# Substitutions in a minibinder for a DUF1376 domain-containing protein

The target is a DUF1376 domain-containing protein from Pseudomonadota.

Target sequence: MFFRRRRKYNGAVAELLPEFGFDLEDAGVMKTLDVLDIAWQQGYSKHEAALFVGYLVYSGMHKAGEGRAADVRERIRAVQRGWVEDGVVRAELAEQFETRMDGALGSESRLPSSSPDTG

Starting binder sequence: MEEKLKKLKKAKSYKEVKKLVKELLKEADKETLLKIVKVINNSIFKVVAKEGSAEAFVYAAADILKLIIEQVGKKIKLDKEEVLEIFLAFISN

A model of the two together, with the target as the first chain:
């Protein structure tokens, strides 16, 4: 796999991010795509890689206390469901994303053993 | 290594976090890496909450993930499940 194919993968992932209803500055997007080189090597689809970025952005919004965080979470989940239905995201991976969001950041699941800063 | 982890937990800025992570990654093996990822994530969160935006957290987290992947890829081979666990650690906190 040459660097040309990796650049196409990264570009294709970036083209999917608007589906989540947020807009990052170009520098921030490019930084997250550099991290996704391993996702490319491990055979994650561009849709699966986009979900990694989307949930990372959501986690940041939530931790920073941004009011739009819940709307972004719901948008990512809706897009994810469609992608699982289309067969471009593995259902097991989607479940792991949702489990991590619900278990660590979920509004309905408040565990006493959570980290001091996760409230 | 324990001494550096204590300093990481007390770090007050992203710059300090990044410096300590670089030092920790020089000496970490696979098992240790997976254990310290949670400490690293918590440390990023603590300094980001102080400095205050989702974009700052995303940038900081992505920057640190790149360091982890680059340093580990040169020294330790991770399988697909281990790579996934690293990514999941950052979205869980």
């Amino acid at each position: 796999m040459f660097f040309r194919r990796r650049r196409k993968y990264n570009g294709a992932v970036a083209e999917l991010l608007p589906e989540f209803g947020f807009d990052l500055e170009d520098a921030g997007v490019m930084k997250t795509l550099d991290v996704l080189d391993i996702a490319w090597q491990q055979g994650y689809s561009k849709h699966e890689a986009a979900l990694f970025v989307g949930y990372l952005v959501y986690s940041g919004m939530h931790k920073a206390g941004e009011g739009r965080a819940a709307d972004v979470r719901e948008r990512i989940r809706a897009v994810q469901r469609g992608w699982v239905e289309d067969g471009v995201v593995r259902a097991e991976l989607a479940e792991q994303f949702e489990t991590r969001m619900d278990g660590a950041l979920g509004s309905e699941s408040r565990l006493p053993s959570s980290s001091p800063d996760t409230g | 290594m324990e001494e550096k982890l204590k300093k990481l937990k007390k770090a007050k800025s992203y710059k300090e976090v990044k410096k300590l992570v670089k030092e920790l990654l020089k000496e970490a093996d696979k098992e240790t890496l997976l254990k310290i990822v949670k400490v690293i994530n918590n440390s990023i969160f603590k300094v980001v909450a102080k400095e205050g935006s989702a974009e700052a957290f995303v940038y900081a987290a992505a920057d640190i993930l790149k360091l982890i992947i680059e340093q580990v890829g040169k020294k330790i081979k991770l399988d697909k499940e281990e790579v996934l666990e690293i990514f999941l650690a950052f979205i869980s906190n």

All structures and binding effects described here are computed predictions, and none has been measured.

## 1. A to M at position 54

Each trial changes the parent, the best binder so far, which is initially the starting sequence. Binder A54, in helix 4, rests against target G60 and M61, and its backbone hydrogen-bonds to target E66. Does A to M make the association less stable?

Result: No, predicted stability is about the same, and the parent stays. Methionine reaches target V57 as well as G60 and M61, but the hydrogen bond disappears. The extra packing may simply offset that loss.

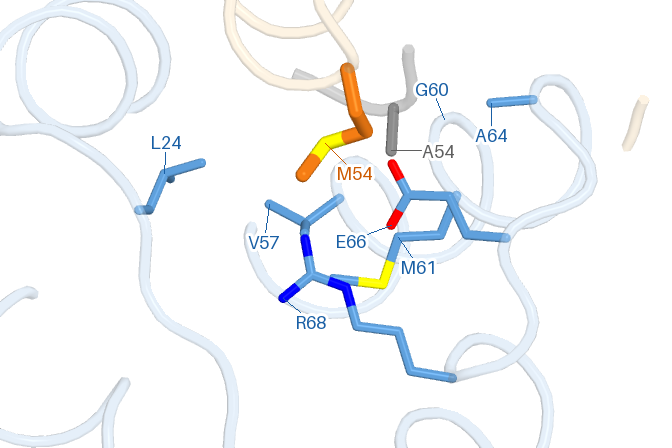
A to M at position 54 near target V57, G60, M61 and E66, with the old side chain gray, the new one orange and target residues blue. Here and below, any dashes link polar atoms that lie close in one sampled model; some don't hold up in repeat predictions, and the text doesn't count them.

## 2. V to Y at position 58

Binder V58, in helix 4, sits against the target's hydrophobic L56 and V57. Would V to Y leave the binder binding any differently?

Result: No, predicted binding is essentially the same, so valine stays. Tyrosine keeps those neighbors, touches target G28 and hydrogen-bonds to target D26. The new bond may only repay the cost of accommodating a ring.

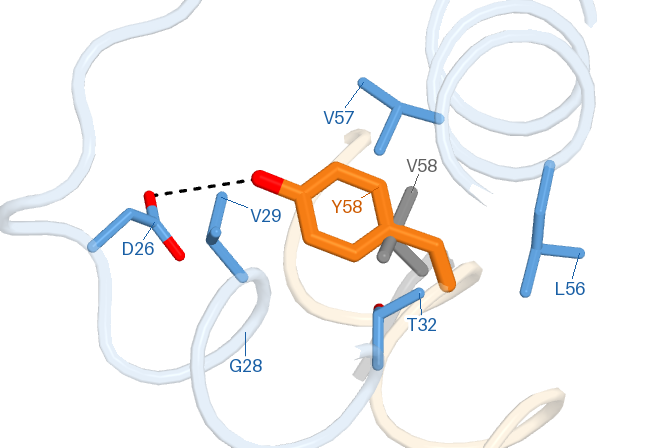
V to Y at position 58, with target D26, G28, L56 and V57.

## 3. L to E at position 88

Binder L88, in helix 5, lies against target F97 and R100. Would L to E be a gain or a loss for binding?

Result: A predicted loss, and leucine stays. Glutamate forms a salt bridge with target R100 but leaves F97, while binder E85 loses its own bridge to R100. The substitution probably sacrifices hydrophobic packing merely to swap one salt bridge for another.

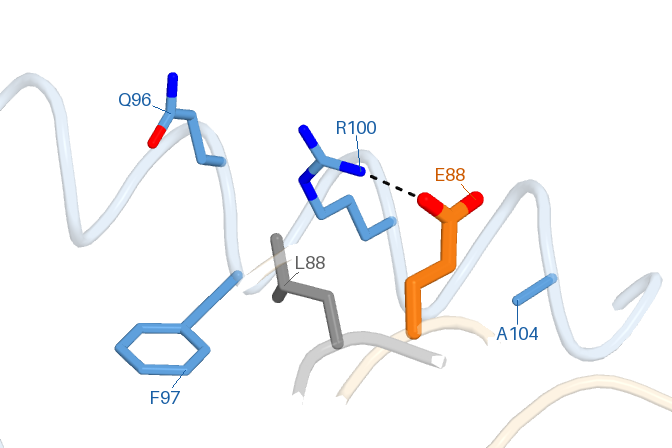
L to E at position 88, with target F97 and R100.

## 4. I to Y at position 91

Binder I91, in helix 5, nestles among target Y55, L56, F97 and M101. Is binding enhanced by I to Y?

Result: No, predicted binding is diminished, and the parent is kept. Tyrosine retains these neighbors and adds a hydrogen bond to the backbone of target F52. The contacts alone do not explain the drop, but this hydrophobic pocket may fit isoleucine's size and shape more closely.

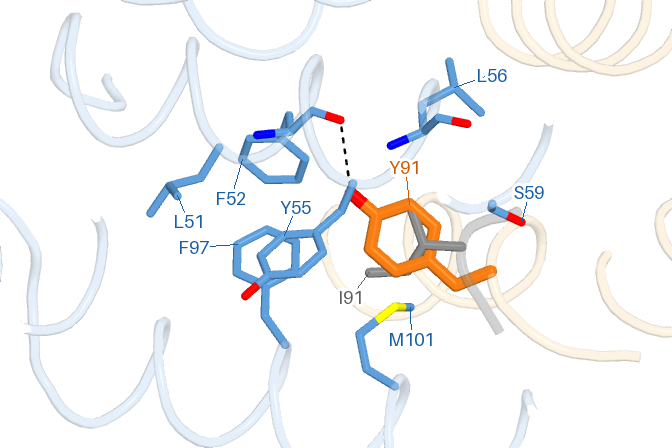
I to Y at position 91, with target F52, Y55, L56, F97 and M101.

## 5. K to R at position 80

Binder K80, in helix 5, touches target Q42 and lies near the similarly charged target R90. For someone choosing which to order, does the K to R variant bind better or worse than the parent?

Result: Neither; predicted binding is about the same, and lysine stays. Arginine adds contact with target Y44 but leaves a positive charge beside R90, so the local chemistry probably changes little.

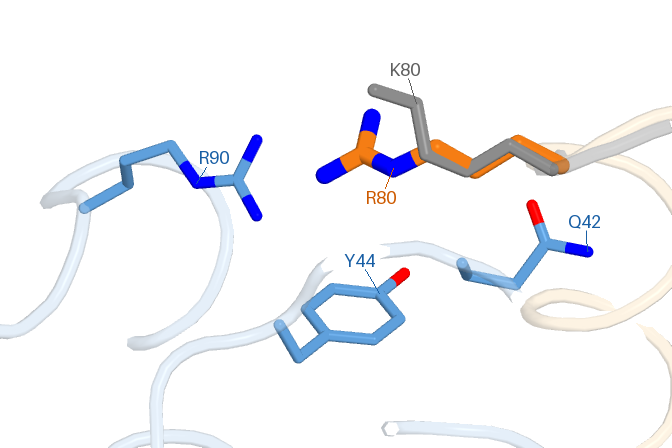
K to R at position 80, with target Q42, Y44 and R90.

## 6. E to N at position 55

Binder E55, in helix 4, lies against target E25, bringing negative charges together. Does the E to N variant retain, exceed or fall short of the parent's binding?

Result: It is predicted to retain it, and the parent stands. Neutral asparagine only grazes target L24 and E25. The repulsion it removes was perhaps weak, as is common where water screens charges.

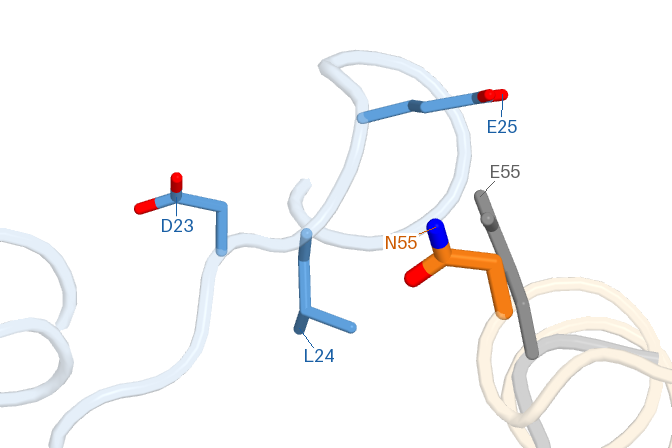
E to N at position 55, with target L24 and E25.

## 7. L to I at position 84

Binder L84, in helix 5, contacts target F52, L93 and Q96. Does L to I make the association less stable?

Result: No, computed stability is about the same, so leucine remains. Isoleucine keeps target L93 and exchanges F52 and Q96 for Y44. Either hydrophobic shape seems able to find comparable packing here.

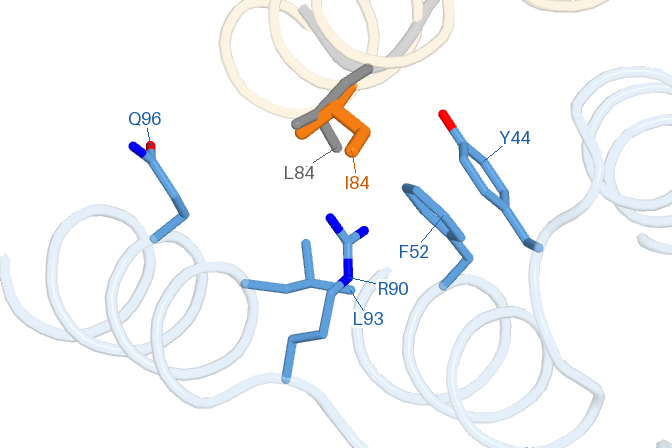
L to I at position 84, with target Y44, F52, L93 and Q96.

## 8. A to G at position 89

Binder A89, in helix 5, just brushes target R100. Would A to G leave the binder binding any differently?

Result: No, essentially no differently in the prediction, and alanine stays. Glycine makes similarly faint contact with R100, suggesting that the missing methyl group contributed little.

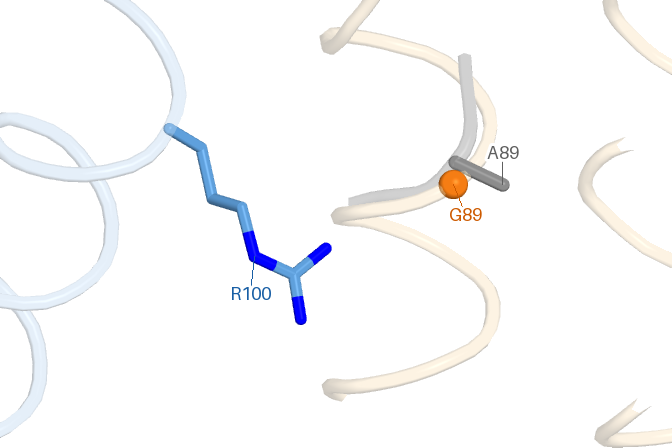
A to G at position 89, with target R100.

## 9. K to P at position 66

Binder K66, in helix 4, lies against target D34 and forms a salt bridge with it. Would K to P be a gain or a loss?

Result: Neither one, by prediction, and the parent is unchanged. Proline gives up the bridge and touches target V35 and I38. Proline usually strains a helix, so the tolerance is surprising; the new hydrophobic contacts may compensate.

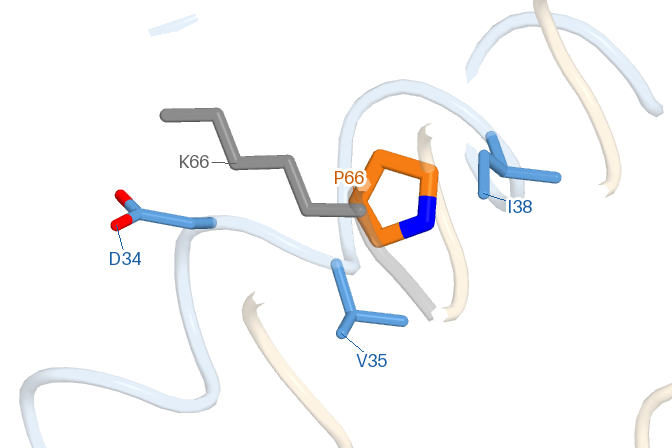
K to P at position 66, with target D34, V35 and I38.

## 10. E to G at position 55

The parent still has E55 in helix 4, against target E25. Is binding enhanced by E to G?

Result: No, predicted binding is essentially unaltered, and glutamate stays. Glycine only skims target D26 and G28, while binder V58 and Y59 gain contact with G28. Together with the asparagine trial, this suggests that the side chain at 55 matters little.

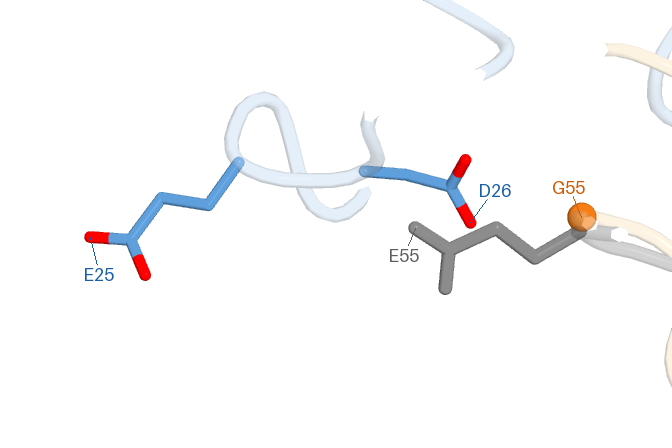
E to G at position 55, with target E25 and D26.

## 11. F to S at position 45

Binder F45, in helix 3, leans on target K63. If one were to be ordered, would the F to S variant bind better or worse than the parent?

Result: Better; predicted binding improves, and this variant becomes the parent. Serine still touches K63. Elsewhere, binder V58 and Y59 meet target G28, Y59 hydrogen-bonds to target K31, and binder K80 no longer lies near target R90. Removing the bulky ring may let the binder settle differently, though the G28 contacts also appeared in trial 10 without benefit.

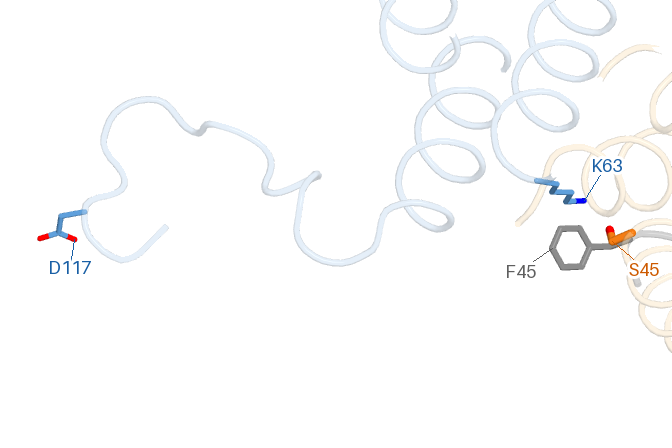
F to S at position 45, with target K63 and D117.

## 12. A to Q at position 62

Binder A62, in helix 4, fits against target K31 and T32. Does the A to Q variant retain, exceed or fall short of the parent's binding?

Result: It is predicted to fall short, so alanine stays. Glutamine reaches target V35 and hydrogen-bonds to the backbone of K31, but that lysine loses its salt bridge with binder D63 and its hydrogen bond with binder Y59. The longer side chain probably crowds a spot where the helices approach closely.

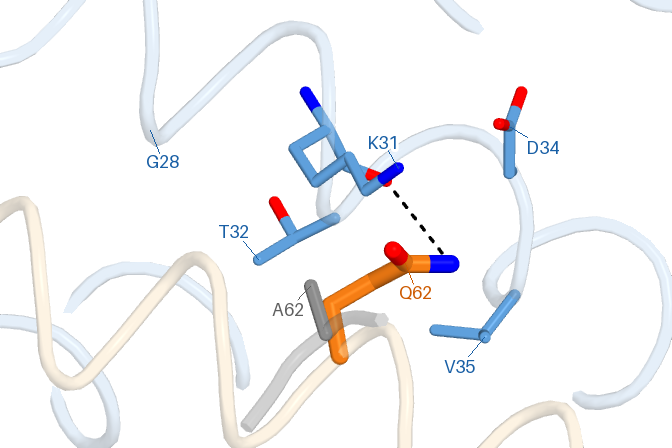
A to Q at position 62, with target K31, T32 and V35.

## 13. G to W at position 52

Binder G52, in a loop, has only glancing contact with target A64 and E66. Does G to W make the association less stable?

Result: Yes, the modelled association becomes less stable, and glycine is kept. Tryptophan hardly reaches A64, while the distant binder F87 loses target V35 and L36. The loop may need glycine's backbone freedom to position the adjoining helices.

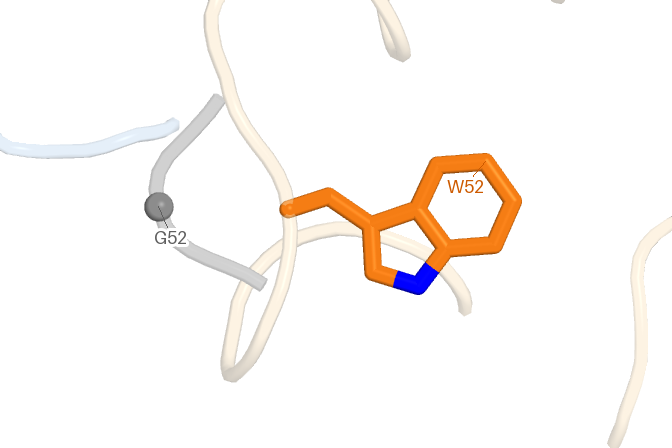
G to W at position 52, with the old binder laid onto the new pose and no target residue close enough to draw.

## 14. V to H at position 58

Binder V58, in helix 4, now contacts target G28, V29, L56 and V57. Would V to H leave the binder binding any differently?

Result: Yes, more weakly in the prediction, and valine stays. Histidine touches target G28, T32 and V57 and hydrogen-bonds to the V57 backbone, but loses V29 and L56. Tyrosine kept L56 and was tolerated in the earlier parent, so lost hydrophobic packing seems a likelier cause than ring size.

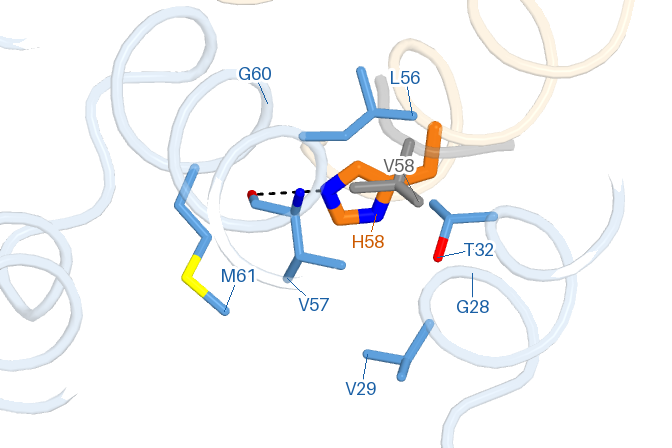
V to H at position 58, with target G28, V29, T32, L56 and V57.

## 15. L to P at position 65

Binder L65, in helix 4, rests on target F52. Would L to P be a gain or a loss?

Result: A computed loss, and the parent stands. Proline leaves F52 and scarcely touches target V35, while binder A62 and K66 lose target T32 and V35, respectively. Unlike at position 66, proline here removes hydrophobic packing, and it may also distort the helix.

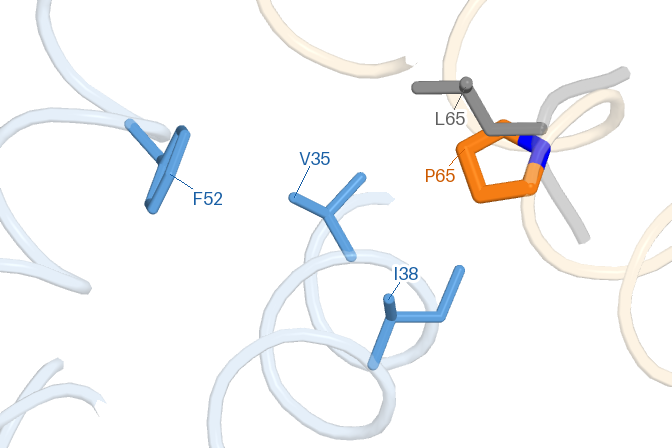
L to P at position 65, with target V35, I38 and F52.

## 16. S to A at position 92

Binder S92, in the loop at the end of the chain, lightly brushes target S59, K63 and R100. Is binding enhanced by S to A?

Result: Yes, predicted binding is enhanced, and this variant, which also carries S45, becomes the parent. Alanine settles against target R100, and binder F57 gains target S59, although binder Y59 loses its hydrogen bond to target K31. A methyl group may suit the hydrocarbon stretch of arginine better than a hydroxyl does.

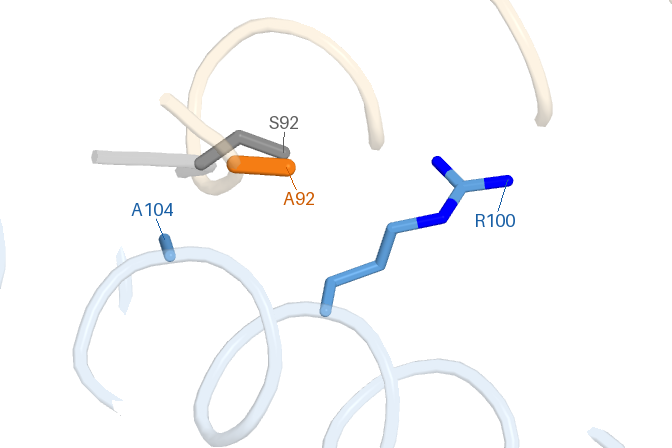
S to A at position 92, with target R100 and A104.

## 17. F to W at position 87

Binder F87, in helix 5, is surrounded by target V35, L36, A39, W40 and F52. With an order to place, would the F to W variant bind better or worse than the parent?

Result: Much worse; predicted binding drops sharply, and phenylalanine stays. Tryptophan keeps target A39 and F52 and reaches L56, but loses V35, L36 and W40. Binder F57 also loses target L56. The larger ring probably cannot sit the same way in this pocket and displaces the surrounding interface.

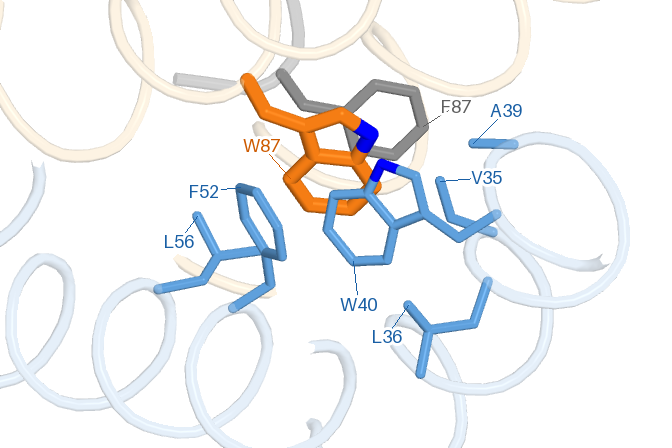
F to W at position 87, with target V35, L36, A39, W40, F52 and L56.

## 18. F to M at position 57

Binder F57, in helix 4, spreads across target L56, S59, G60 and K63. Does the F to M variant retain, exceed or fall short of the parent's binding?

Result: It is predicted to fall far short, and the parent is kept. Methionine holds only G60 and K63, while binder A54 and A61 lose target G60 and L56, respectively. A flat ring probably covers the surface over G60, which has no side chain, better than a narrow, flexible chain can.

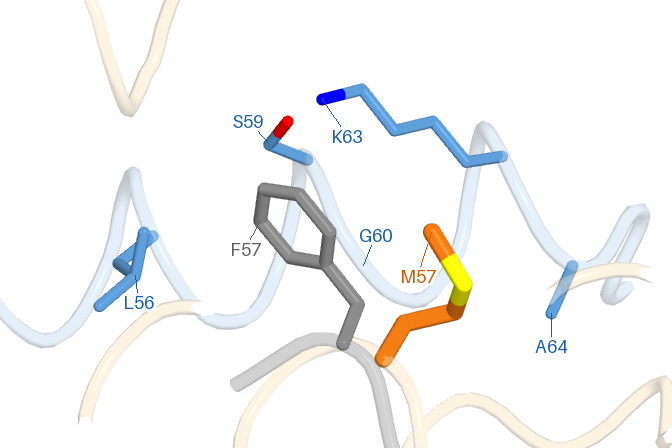
F to M at position 57, with target L56, S59, G60 and K63.

## 19. I to V at position 91

Binder I91, in helix 5, now contacts target F52, Y55, L56, F97, R100 and M101. Does I to V make the association less stable?

Result: Yes, predicted stability falls, and isoleucine stays. Valine gains a backbone hydrogen bond to target S59 but loses F52, F97 and R100. Since the larger tyrosine also fared worse, the pocket seems to favor isoleucine's intermediate size.

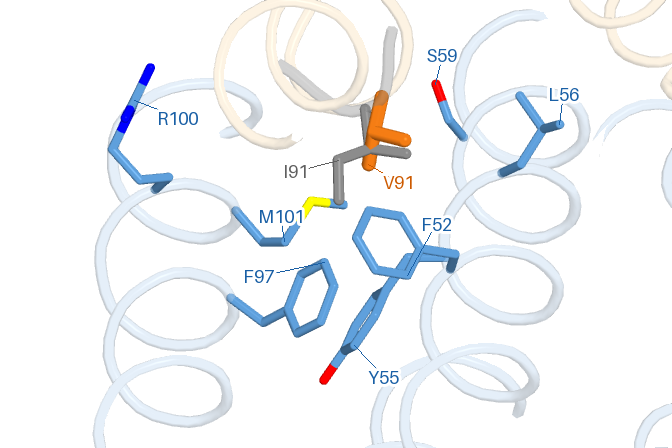
I to V at position 91, with target F52, Y55, L56, F97, R100 and M101.

## The best design and what the target wants

The best design carries F to S at position 45 and S to A at position 92. It is predicted to bind far better than the starting binder, with a confidently modelled interface.

Final binder sequence: MEEKLKKLKKAKSYKEVKKLVKELLKEADKETLLKIVKVINNSISKVVAKEGSAEAFVYAAADILKLIIEQVGKKIKLDKEEVLEIFLAFIAN

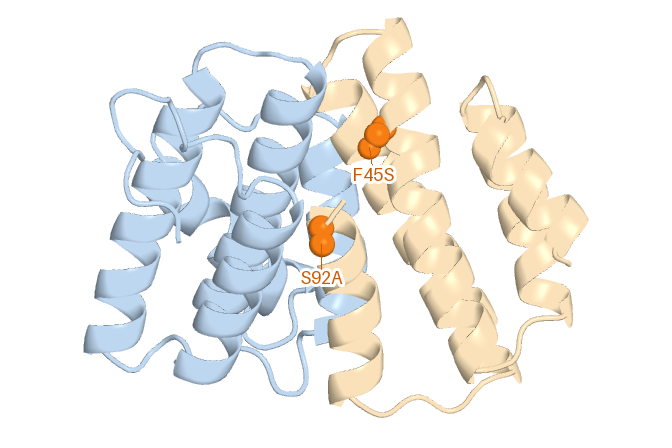
The final complex, with the target pale blue, the binder pale orange and the side chains that differ from the start as orange spheres.

The predictions favor closely fitted hydrophobic side chains on binder helices 4 and 5. The strongest preferences are for phenylalanine at 57, across target L56, S59, G60 and K63, and at 87, among target V35, L36, A39, W40 and F52. They also favor isoleucine at 91, in the pocket lined by target Y55, L56, F97 and M101, and leucine at 65 and 88, against target F52 and F97, respectively. Binder position 58 appears to need a side chain that keeps contact with target L56.

Around that core, the predictions favor small residues in the binder: serine at 45 beside target K63, alanine at 92 against target R100, alanine at 62 against target K31 and T32, and glycine in the loop at 52. Binder positions 54, 55, 66, 80, 84 and 89 tolerated the substitutions tried, without a predicted benefit.

The changes to avoid are those that crowd a close fit, shorten a pocket-filling side chain, put proline at binder position 65, or trade hydrophobic packing for a polar contact. A new hydrogen bond or salt bridge from the substituted residue did not improve predicted binding in any trial.